# Editing a minibinder against a Streptomyces nitroreductase/quinone reductase family protein

The surface this binder covers runs from a set of exposed strands, across a loop bearing a phenylalanine and a lysine, to a helix that presents valine, tyrosine and arginine. It belongs to a nitroreductase/quinone reductase family protein from Streptomyces, and the binder is a helical miniprotein of 80 residues. All structures and binding effects here come from computation, not measurement.

Target sequence: MLIATVVLTTTGHRTGLTRNTPVCAHLGPDGSRLIVASNFGKTHHPAWSTNLLHTPNATITTGSSTIPVTAHLLTDQQKERHRDRILAALPVYDTYVARAQREIRVFHLTPQLQLLNH

Starting binder: SEDEEMMKKLYNAVEKFFSPSDKKRFKSLVKSYIKPDGKLTFETFIQLLEPFMNQVFAEDPSIDPDEFLKAFDEAEAALQ

Modelled complex:
């Protein structure tokens, strides 16, 4: 289980401009990363999570590597199925759910195939 | 500046939850994120703190997230 802060690059949903945001990512055994739009359990969704809903193609920067990814929002059933992984990545998850009084968005980020390298 | 004072007050309220290595790691995260010509704003400080604390919670189960969030909430409210 690998937990690290990475930089997520999204497309601003209102502006179309690039947004860079640090996120805590959990690298899973299937190579996907799990990220949680917790925002300290505040009632407002973090902007990057709304950006991902509008434009699921994004990038993650880890050290010197930039990785193109596709974001998939987990349904309630998928959150239940993956609950143990969510709690491993974010033990405070249930506290945040109770605080936020909103859906806490959870995304899987799947690496895109690298077709070209400059 | 006002952002610097707000960030200092908030950090002072929650730094007791940081180990010495956590303090070093957070400072490194801040340095790696801010633009060469940019200043750290309060908004950016919070954007960095949240994922960092989520990582700390995952790494150290002895830290009580409810105690952290209480301290954080009280400090944030006092900045109004």

At the start, binder helix 2 lies against the strands near target T5 and P22. Helix 3 runs through the middle of the site, touching the strands, the target's S38–F40 loop and its L90–Y96 stretch. Helix 4 meets target F40, V92 and Y96 and pairs acidic side chains with target K42 and R99.

Each trial edits the best design so far, called the parent. Residues are the binder's unless identified as the target's.

## Trial 1: P51A, L69P and F72V

Combining P51A in helix 3 with L69P and F72V in helix 4 gives a predicted loss. A51 stays against target T5, V23 and C24 but leaves target P22. P69 trades target R99 for V92, and V72 still reaches target F40. A proline may distort helix 4, and the smaller side chains probably fill less space, but the effects cannot be separated. The starting design remains the parent.

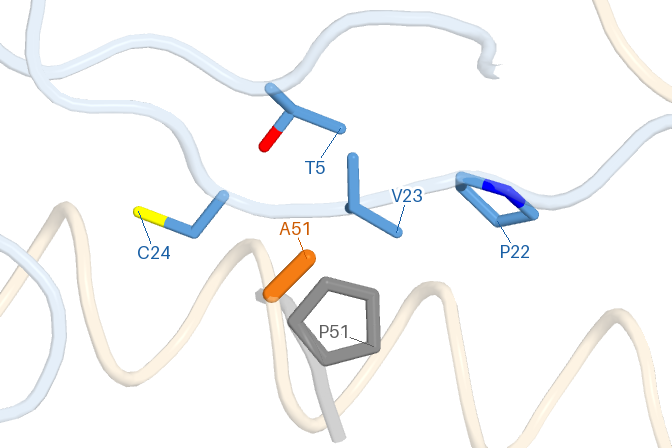
P51A beside target T5, P22, V23 and C24, with the old side chain gray, the new one orange and target residues blue. These views use one predicted model apiece and draw its polar contacts as dashes; only those that persist from model to model count as bonds in the text.

## Trial 2: P51I

With P51I alone, the design is predicted to bind better. Isoleucine keeps target P22, V23 and C24 while giving up target T5, to which Q55 also loses a hydrogen bond. Earlier in helix 3, T44, I46 and Q47 gain contact with target P22, F40 and T21, respectively. A larger hydrophobic side chain, with the backbone NH that proline lacks, plausibly seats the helix better. P51I is carried forward.

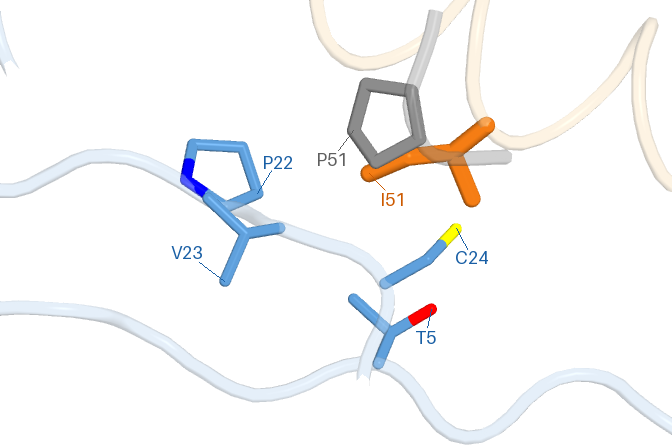
P51I with target T5, P22, V23 and C24.

## Trial 3: E50Q, A58H and F72M

The modelled interface deteriorates sharply with E50Q and A58H in helix 3 and F72M in helix 4. Q50 preserves the hydrogen bonds to target S38 and the backbone of target N39 and F40, though without glutamate's charge. H58 only grazes target P91, where alanine fitted, and M72 stays on target F40. N54 also loses target Y96. Weaker hydrogen bonds or crowding at position 58 could be responsible; none of the edits is kept.

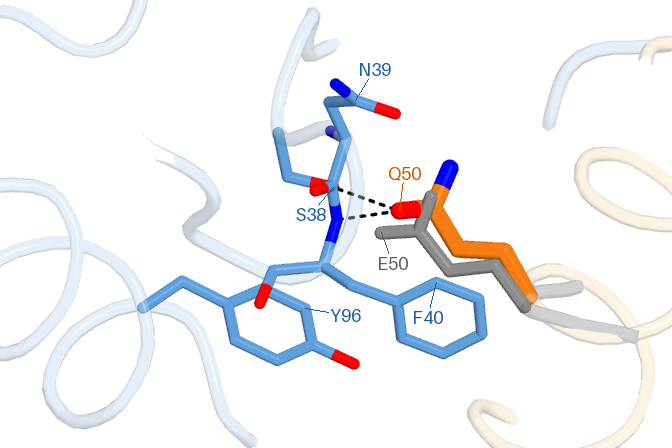
E50Q with target S38, N39, F40 and Y96.

## Trial 4: Y33F, Q47E and I51P

Y33F in helix 2, with Q47E and the reversion I51P in helix 3, is predicted to bind worse. New contacts do form: F33 adds target N20 and T21, E47 exchanges target T21 for a salt bridge to target R19, and P51 recovers target T5. However, T44 leaves target P22 and L69 leaves target F40. Given trial 2, the returning proline is the natural suspect, and the parent keeps I51.

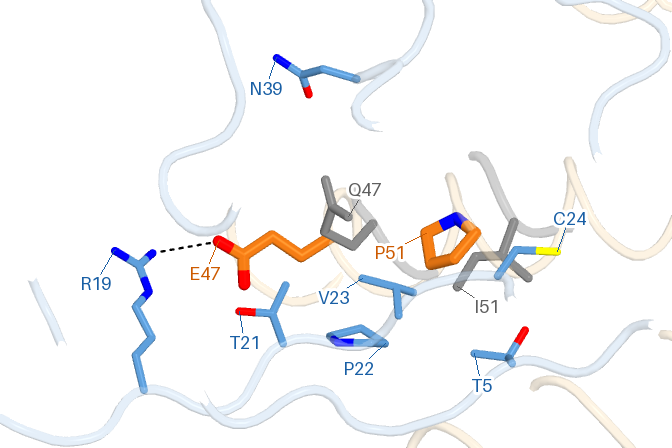
I51P and Q47E with target T5, R19, T21, P22, V23, C24 and N39.

## Trial 5: N54G

N54G, in helix 3, is predicted to be damaging. The asparagine rests against target L90 and Y96 and hydrogen-bonds to that tyrosine, whereas glycine merely brushes target P91. The missing side chain probably explains the loss, perhaps compounded by glycine's low helix propensity.

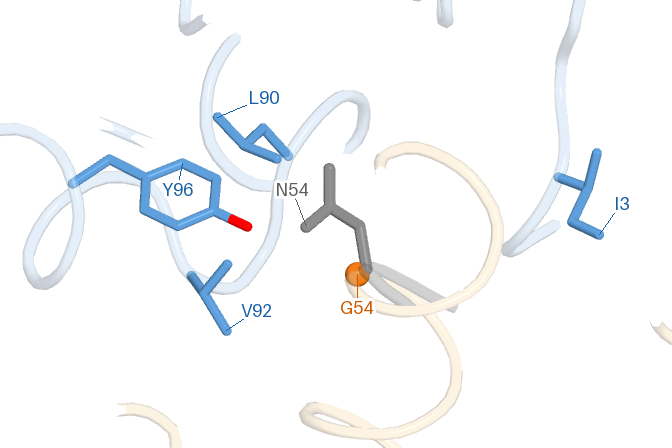
N54G with target I3, L90, V92 and Y96.

## Trial 6: L69A

L69A in helix 4 produces a large predicted loss. Leucine spans target F40, Y96 and R99, linking the target's loop to its helix, while alanine reaches only the arginine. No other contact changes, which suggests that the cost lies in the space left empty beside the aromatic rings.

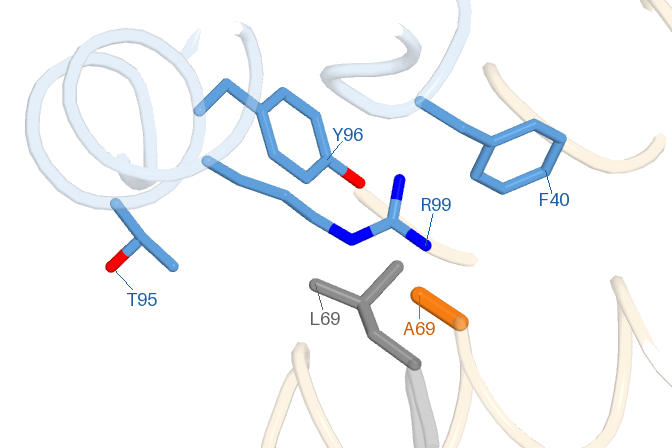
L69A with target F40, T95, Y96 and R99.

## Trial 7: Y33L, F68P and D73S

The design with Y33L in helix 2 and F68P and D73S in helix 4 is predicted to bind much worse. L33 no longer holds target V7 and P22, P68 loses target F40, and S73 cannot replace the salt bridge to target R99. Contacts gained by R25, E43 and Q47 do not compensate. Each edit removes something, and proline may also disturb the helix, so the blame cannot be assigned to one.

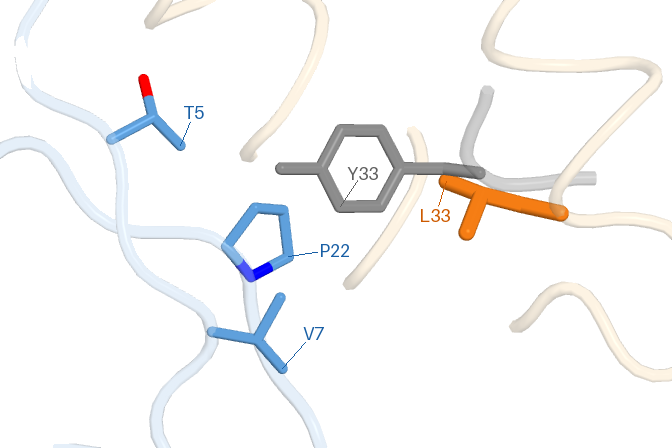
Y33L with target T5, V7 and P22.

## Trial 8: E50D, L69M and E76V

A large predicted loss follows E50D in helix 3 with L69M and E76V in helix 4. D50 retains the loop hydrogen bonds and adds one to target Y96, while N54 loses its hold on that tyrosine. M69 keeps leucine's partners, but V76 forfeits the salt bridge to target K42. The missing charge pair and the rearrangement around the shorter aspartate are both plausible causes.

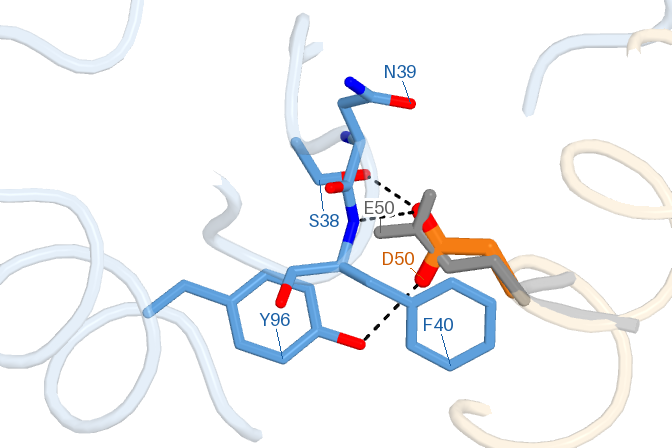
E50D with target S38, N39, F40 and Y96.

## Trial 9: E50P, Q55R and F72L

Together, E50P and Q55R in helix 3 and F72L in helix 4 are predicted to be severely damaging. In the parent, these positions meet the target's S38–F40 loop, I3 and F40, respectively. The edited binder cannot be placed reliably, so there are no new contacts to interpret. On chemical grounds, a proline at 50 removes the hydrogen-bonding carboxylate and may bend the central helix.

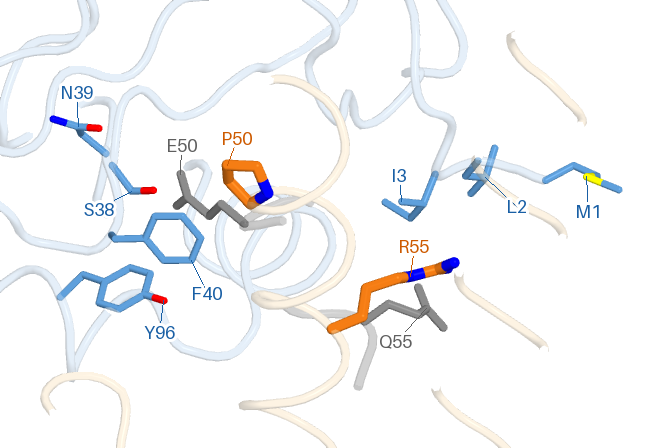
E50P and Q55R with target M1, L2, I3, S38, N39, F40 and Y96.

## Trial 10: S32D, P36T and Q47E

The modelled interface improves with S32D and P36T in helix 2 and Q47E in helix 3. E47 keeps glutamine's contact with target T21, adds target P22 and hydrogen-bonds to target W48, whose indole NH is a good partner for a carboxylate. M53 also joins the packing around target F40. Position 32 remains without a steady partner, and T36 just grazes target V7.

Q47E makes the most visible change, but it is not tested alone and also appears in trial 4's predicted loss, there with P51 and a different partner. All three edits enter the new parent.

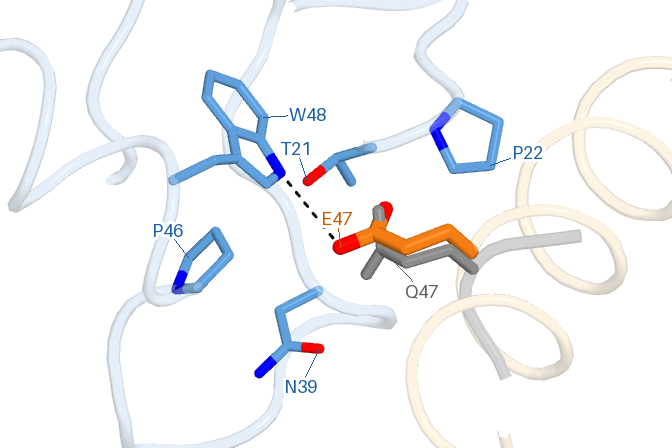
Q47E with target T21, P22, N39, P46 and W48.

## Trial 11: D37T

D37T, in the loop after helix 2, is predicted to be tolerated, with essentially no change. Threonine reaches target V7, where aspartate has no lasting contact. Such a peripheral touch apparently adds little, and the parent keeps D37.

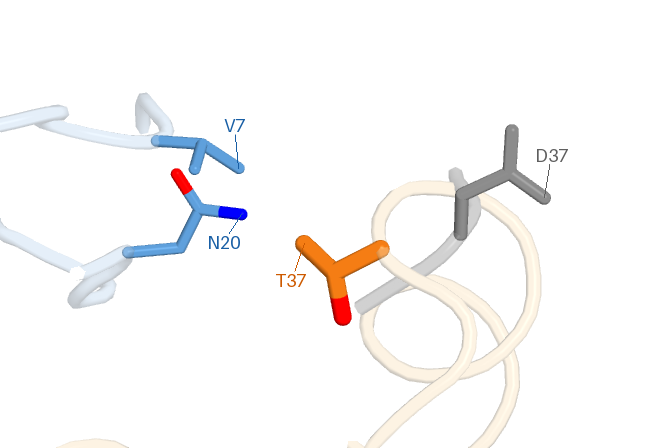
D37T with target V7 and N20.

## Trial 12: N54G

On the current parent, N54G brings a large predicted loss. Helix 3 again gives up its packing against target L90 and Y96 and the hydrogen bond to the latter. E50 now touches target Y96, evidently a poor substitute. The contacts do not explain why the penalty exceeds that of trial 5.

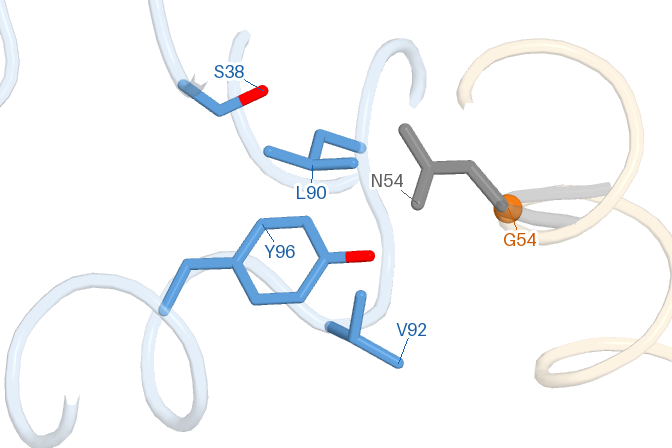
N54G with target S38, L90, V92 and Y96.

## Trial 13: Y33F, I46L and A77K

With Y33F, I46L and A77K, in helices 2, 3 and 4 respectively, the binder is predicted to bind worse. F33 keeps target V7 and P22 and adds target N20, while position 77 has no steady contact either way. L46 only skims target F40 and K42, where isoleucine sits against the ring, and M53 loses that ring too. Looser packing around target F40 is a reasonable guess at the cause.

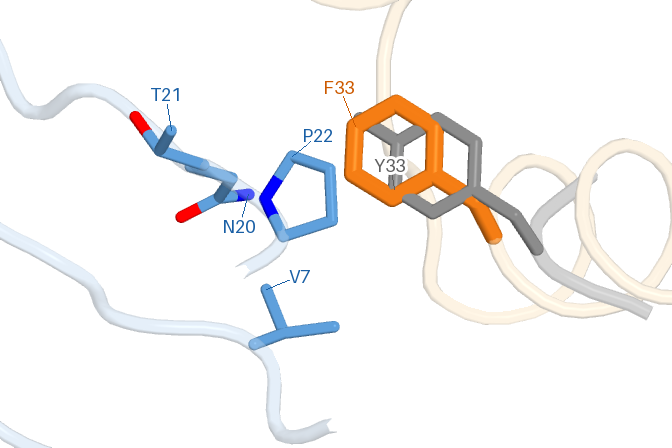
Y33F with target V7, N20, T21 and P22.

## Trial 14: F57A

F57A in helix 3 makes the modelled interface deteriorate markedly. Phenylalanine covers target V92, which alanine hardly reaches. The change spreads along the helix: E50 and M53 pick up target Y96, N54 loses its hydrogen bond to it, E50 loses its bond to the target N39 backbone, and M53 leaves target F40. The ring seems both to bury a hydrophobic patch and to keep its neighbours in position.

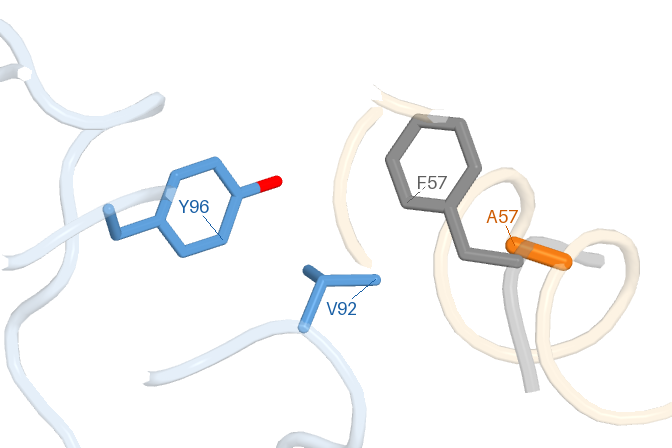
F57A with target V92 and Y96.

## Trial 15: E50T

By itself, E50T in helix 3 is predicted to be highly damaging. Threonine still touches target F40 but makes none of glutamate's hydrogen bonds to the target's S38–F40 loop. N54 also loses target Y96, and new contacts elsewhere do not make up the difference. Since the Q50 and D50 designs keep the loop bonds yet also fare badly, both reach and charge may matter, although those designs carry other edits.

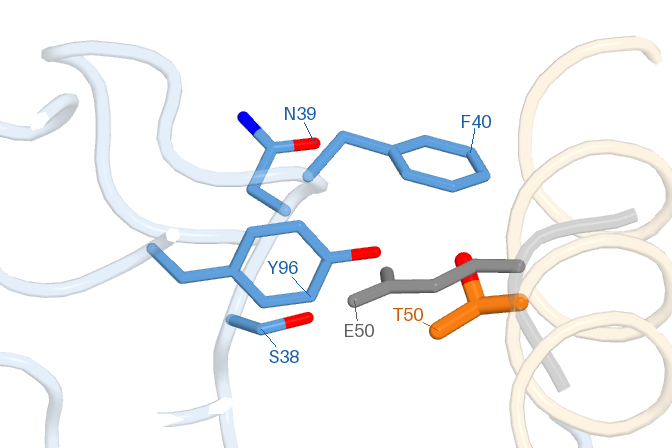
E50T with target S38, N39, F40 and Y96.

## Trial 16: S19T, T44Q and I46L

The loop edit S19T, with T44Q and I46L in helix 3, gives a large predicted loss. Position 19 has no steady target contact, and L46 remains on target F40. Q44 keeps target P22 and adds a hydrogen bond to the target N20 backbone, while Y33 loses target V7. The longer glutamine may displace Y33, but these modest changes do not readily account for so large an effect.

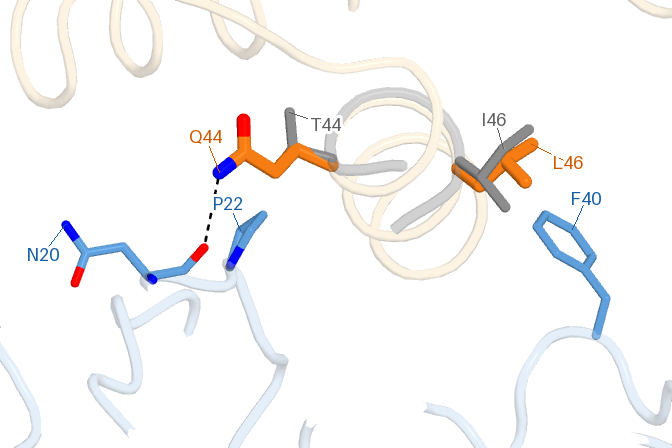
T44Q and I46L with target N20, P22 and F40.

## Trial 17: L29K

L29K in helix 2 leaves predicted binding about where it is. Lysine hydrogen-bonds to target T5, which leucine only brushes, and D37 gains a hydrogen bond to target N20, while M53 slips off target F40. These changes may cancel, or each may be worth little. The edit is not adopted.

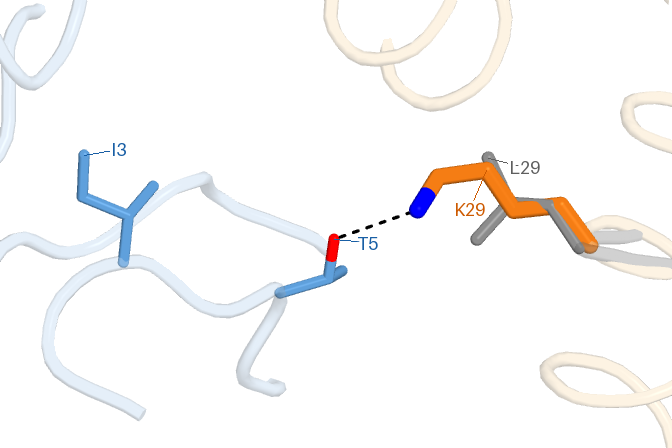
L29K with target I3 and T5.

## Trial 18: S19T, Y33F and I46L

Combining S19T, Y33F and I46L yields a design predicted to bind far worse. As in trial 13, F33 adds target N20 while L46 and M53 draw back from target F40. Here E50 also trades its hydrogen bond to the target N39 backbone for one to target Y96, and N54 loses its own bond to that tyrosine. This design differs from trial 13 only at positions 19 and 77, neither in steady contact, so S19T may act indirectly through the binder's fold.

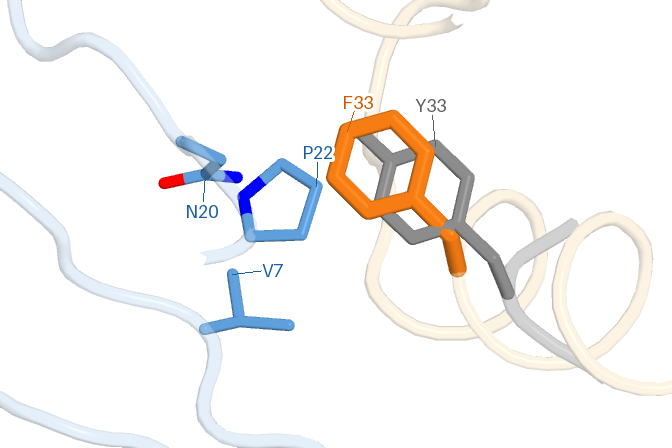
Y33F with target V7, N20 and P22.

## Trial 19: T44Y

T44Y, early in helix 3, causes a large predicted loss. Threonine touches only target P22, whereas tyrosine spreads over target N20, T21 and P22. Meanwhile Y33 loses both target V7 and P22, and M53 leaves target F40. As with glutamine here, a bigger side chain appears to win its contacts at the expense of Y33. The parent is retained.

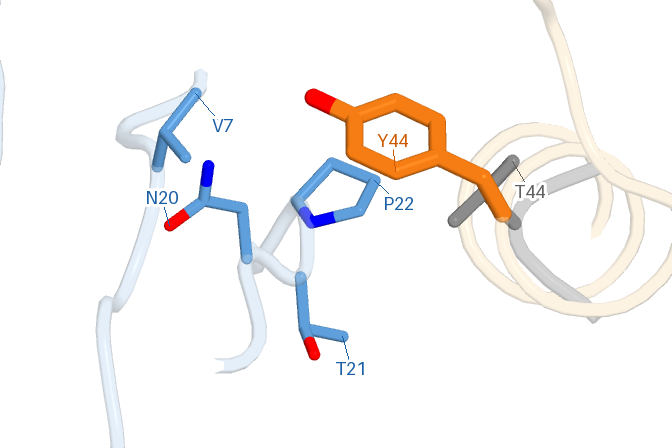
T44Y with target V7, N20, T21 and P22.

## The final design: S32D, P36T, Q47E and P51I

The best design is the one from trial 10, which inherits P51I from trial 2. It is predicted to bind far better than the starting binder, and its interface is modelled with confidence.

Final binder: SEDEEMMKKLYNAVEKFFSPSDKKRFKSLVKDYIKTDGKLTFETFIELLEIFMNQVFAEDPSIDPDEFLKAFDEAEAALQ

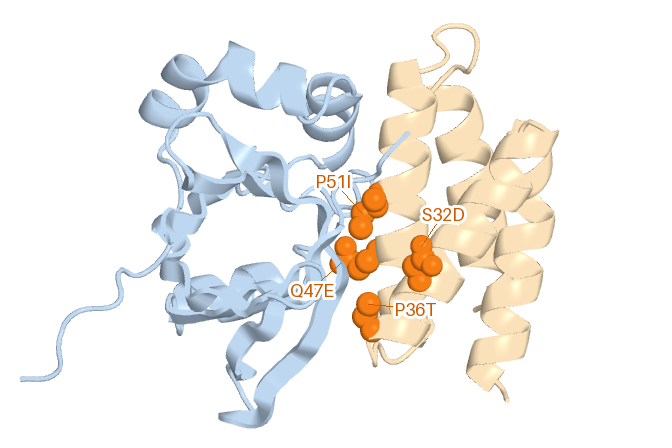
The whole final complex, with the target pale blue, the binder pale orange and the side chains that differ from the start as orange spheres.

## What this target wants from a binder

The predictions favor a central helix that offers polar groups amid hydrophobic packing. Glutamate at 50 reaches target S38 and the backbone of target N39 and F40, and asparagine at 54 hydrogen-bonds to target Y96. A large hydrophobic residue at 57, here phenylalanine, covers target V92, and leucine at 69 fills the space beside target F40 and Y96. Single edits support each of these, as they do isoleucine over proline at 51, against target P22–C24, and a compact threonine over tyrosine at 44.

With less certainty, because the evidence comes from combined edits, the predictions favor I46, F68 and F72 around target F40, tyrosine at 33 on target V7 and P22, and a small residue at 58 beside target P91. They also lean toward acidic residues at 47, 73 and 76, facing target W48, R99 and K42, respectively.

They argue against trimming the central side chains, putting proline into the contacting parts of helices 3 and 4, and adding bulk that displaces a neighbour. Extra peripheral contacts at 29 and 37 bring no clear predicted gain, whereas both predicted improvements come with helix 3 making more contact around target P22 and F40 while E50 keeps its hydrogen bonds.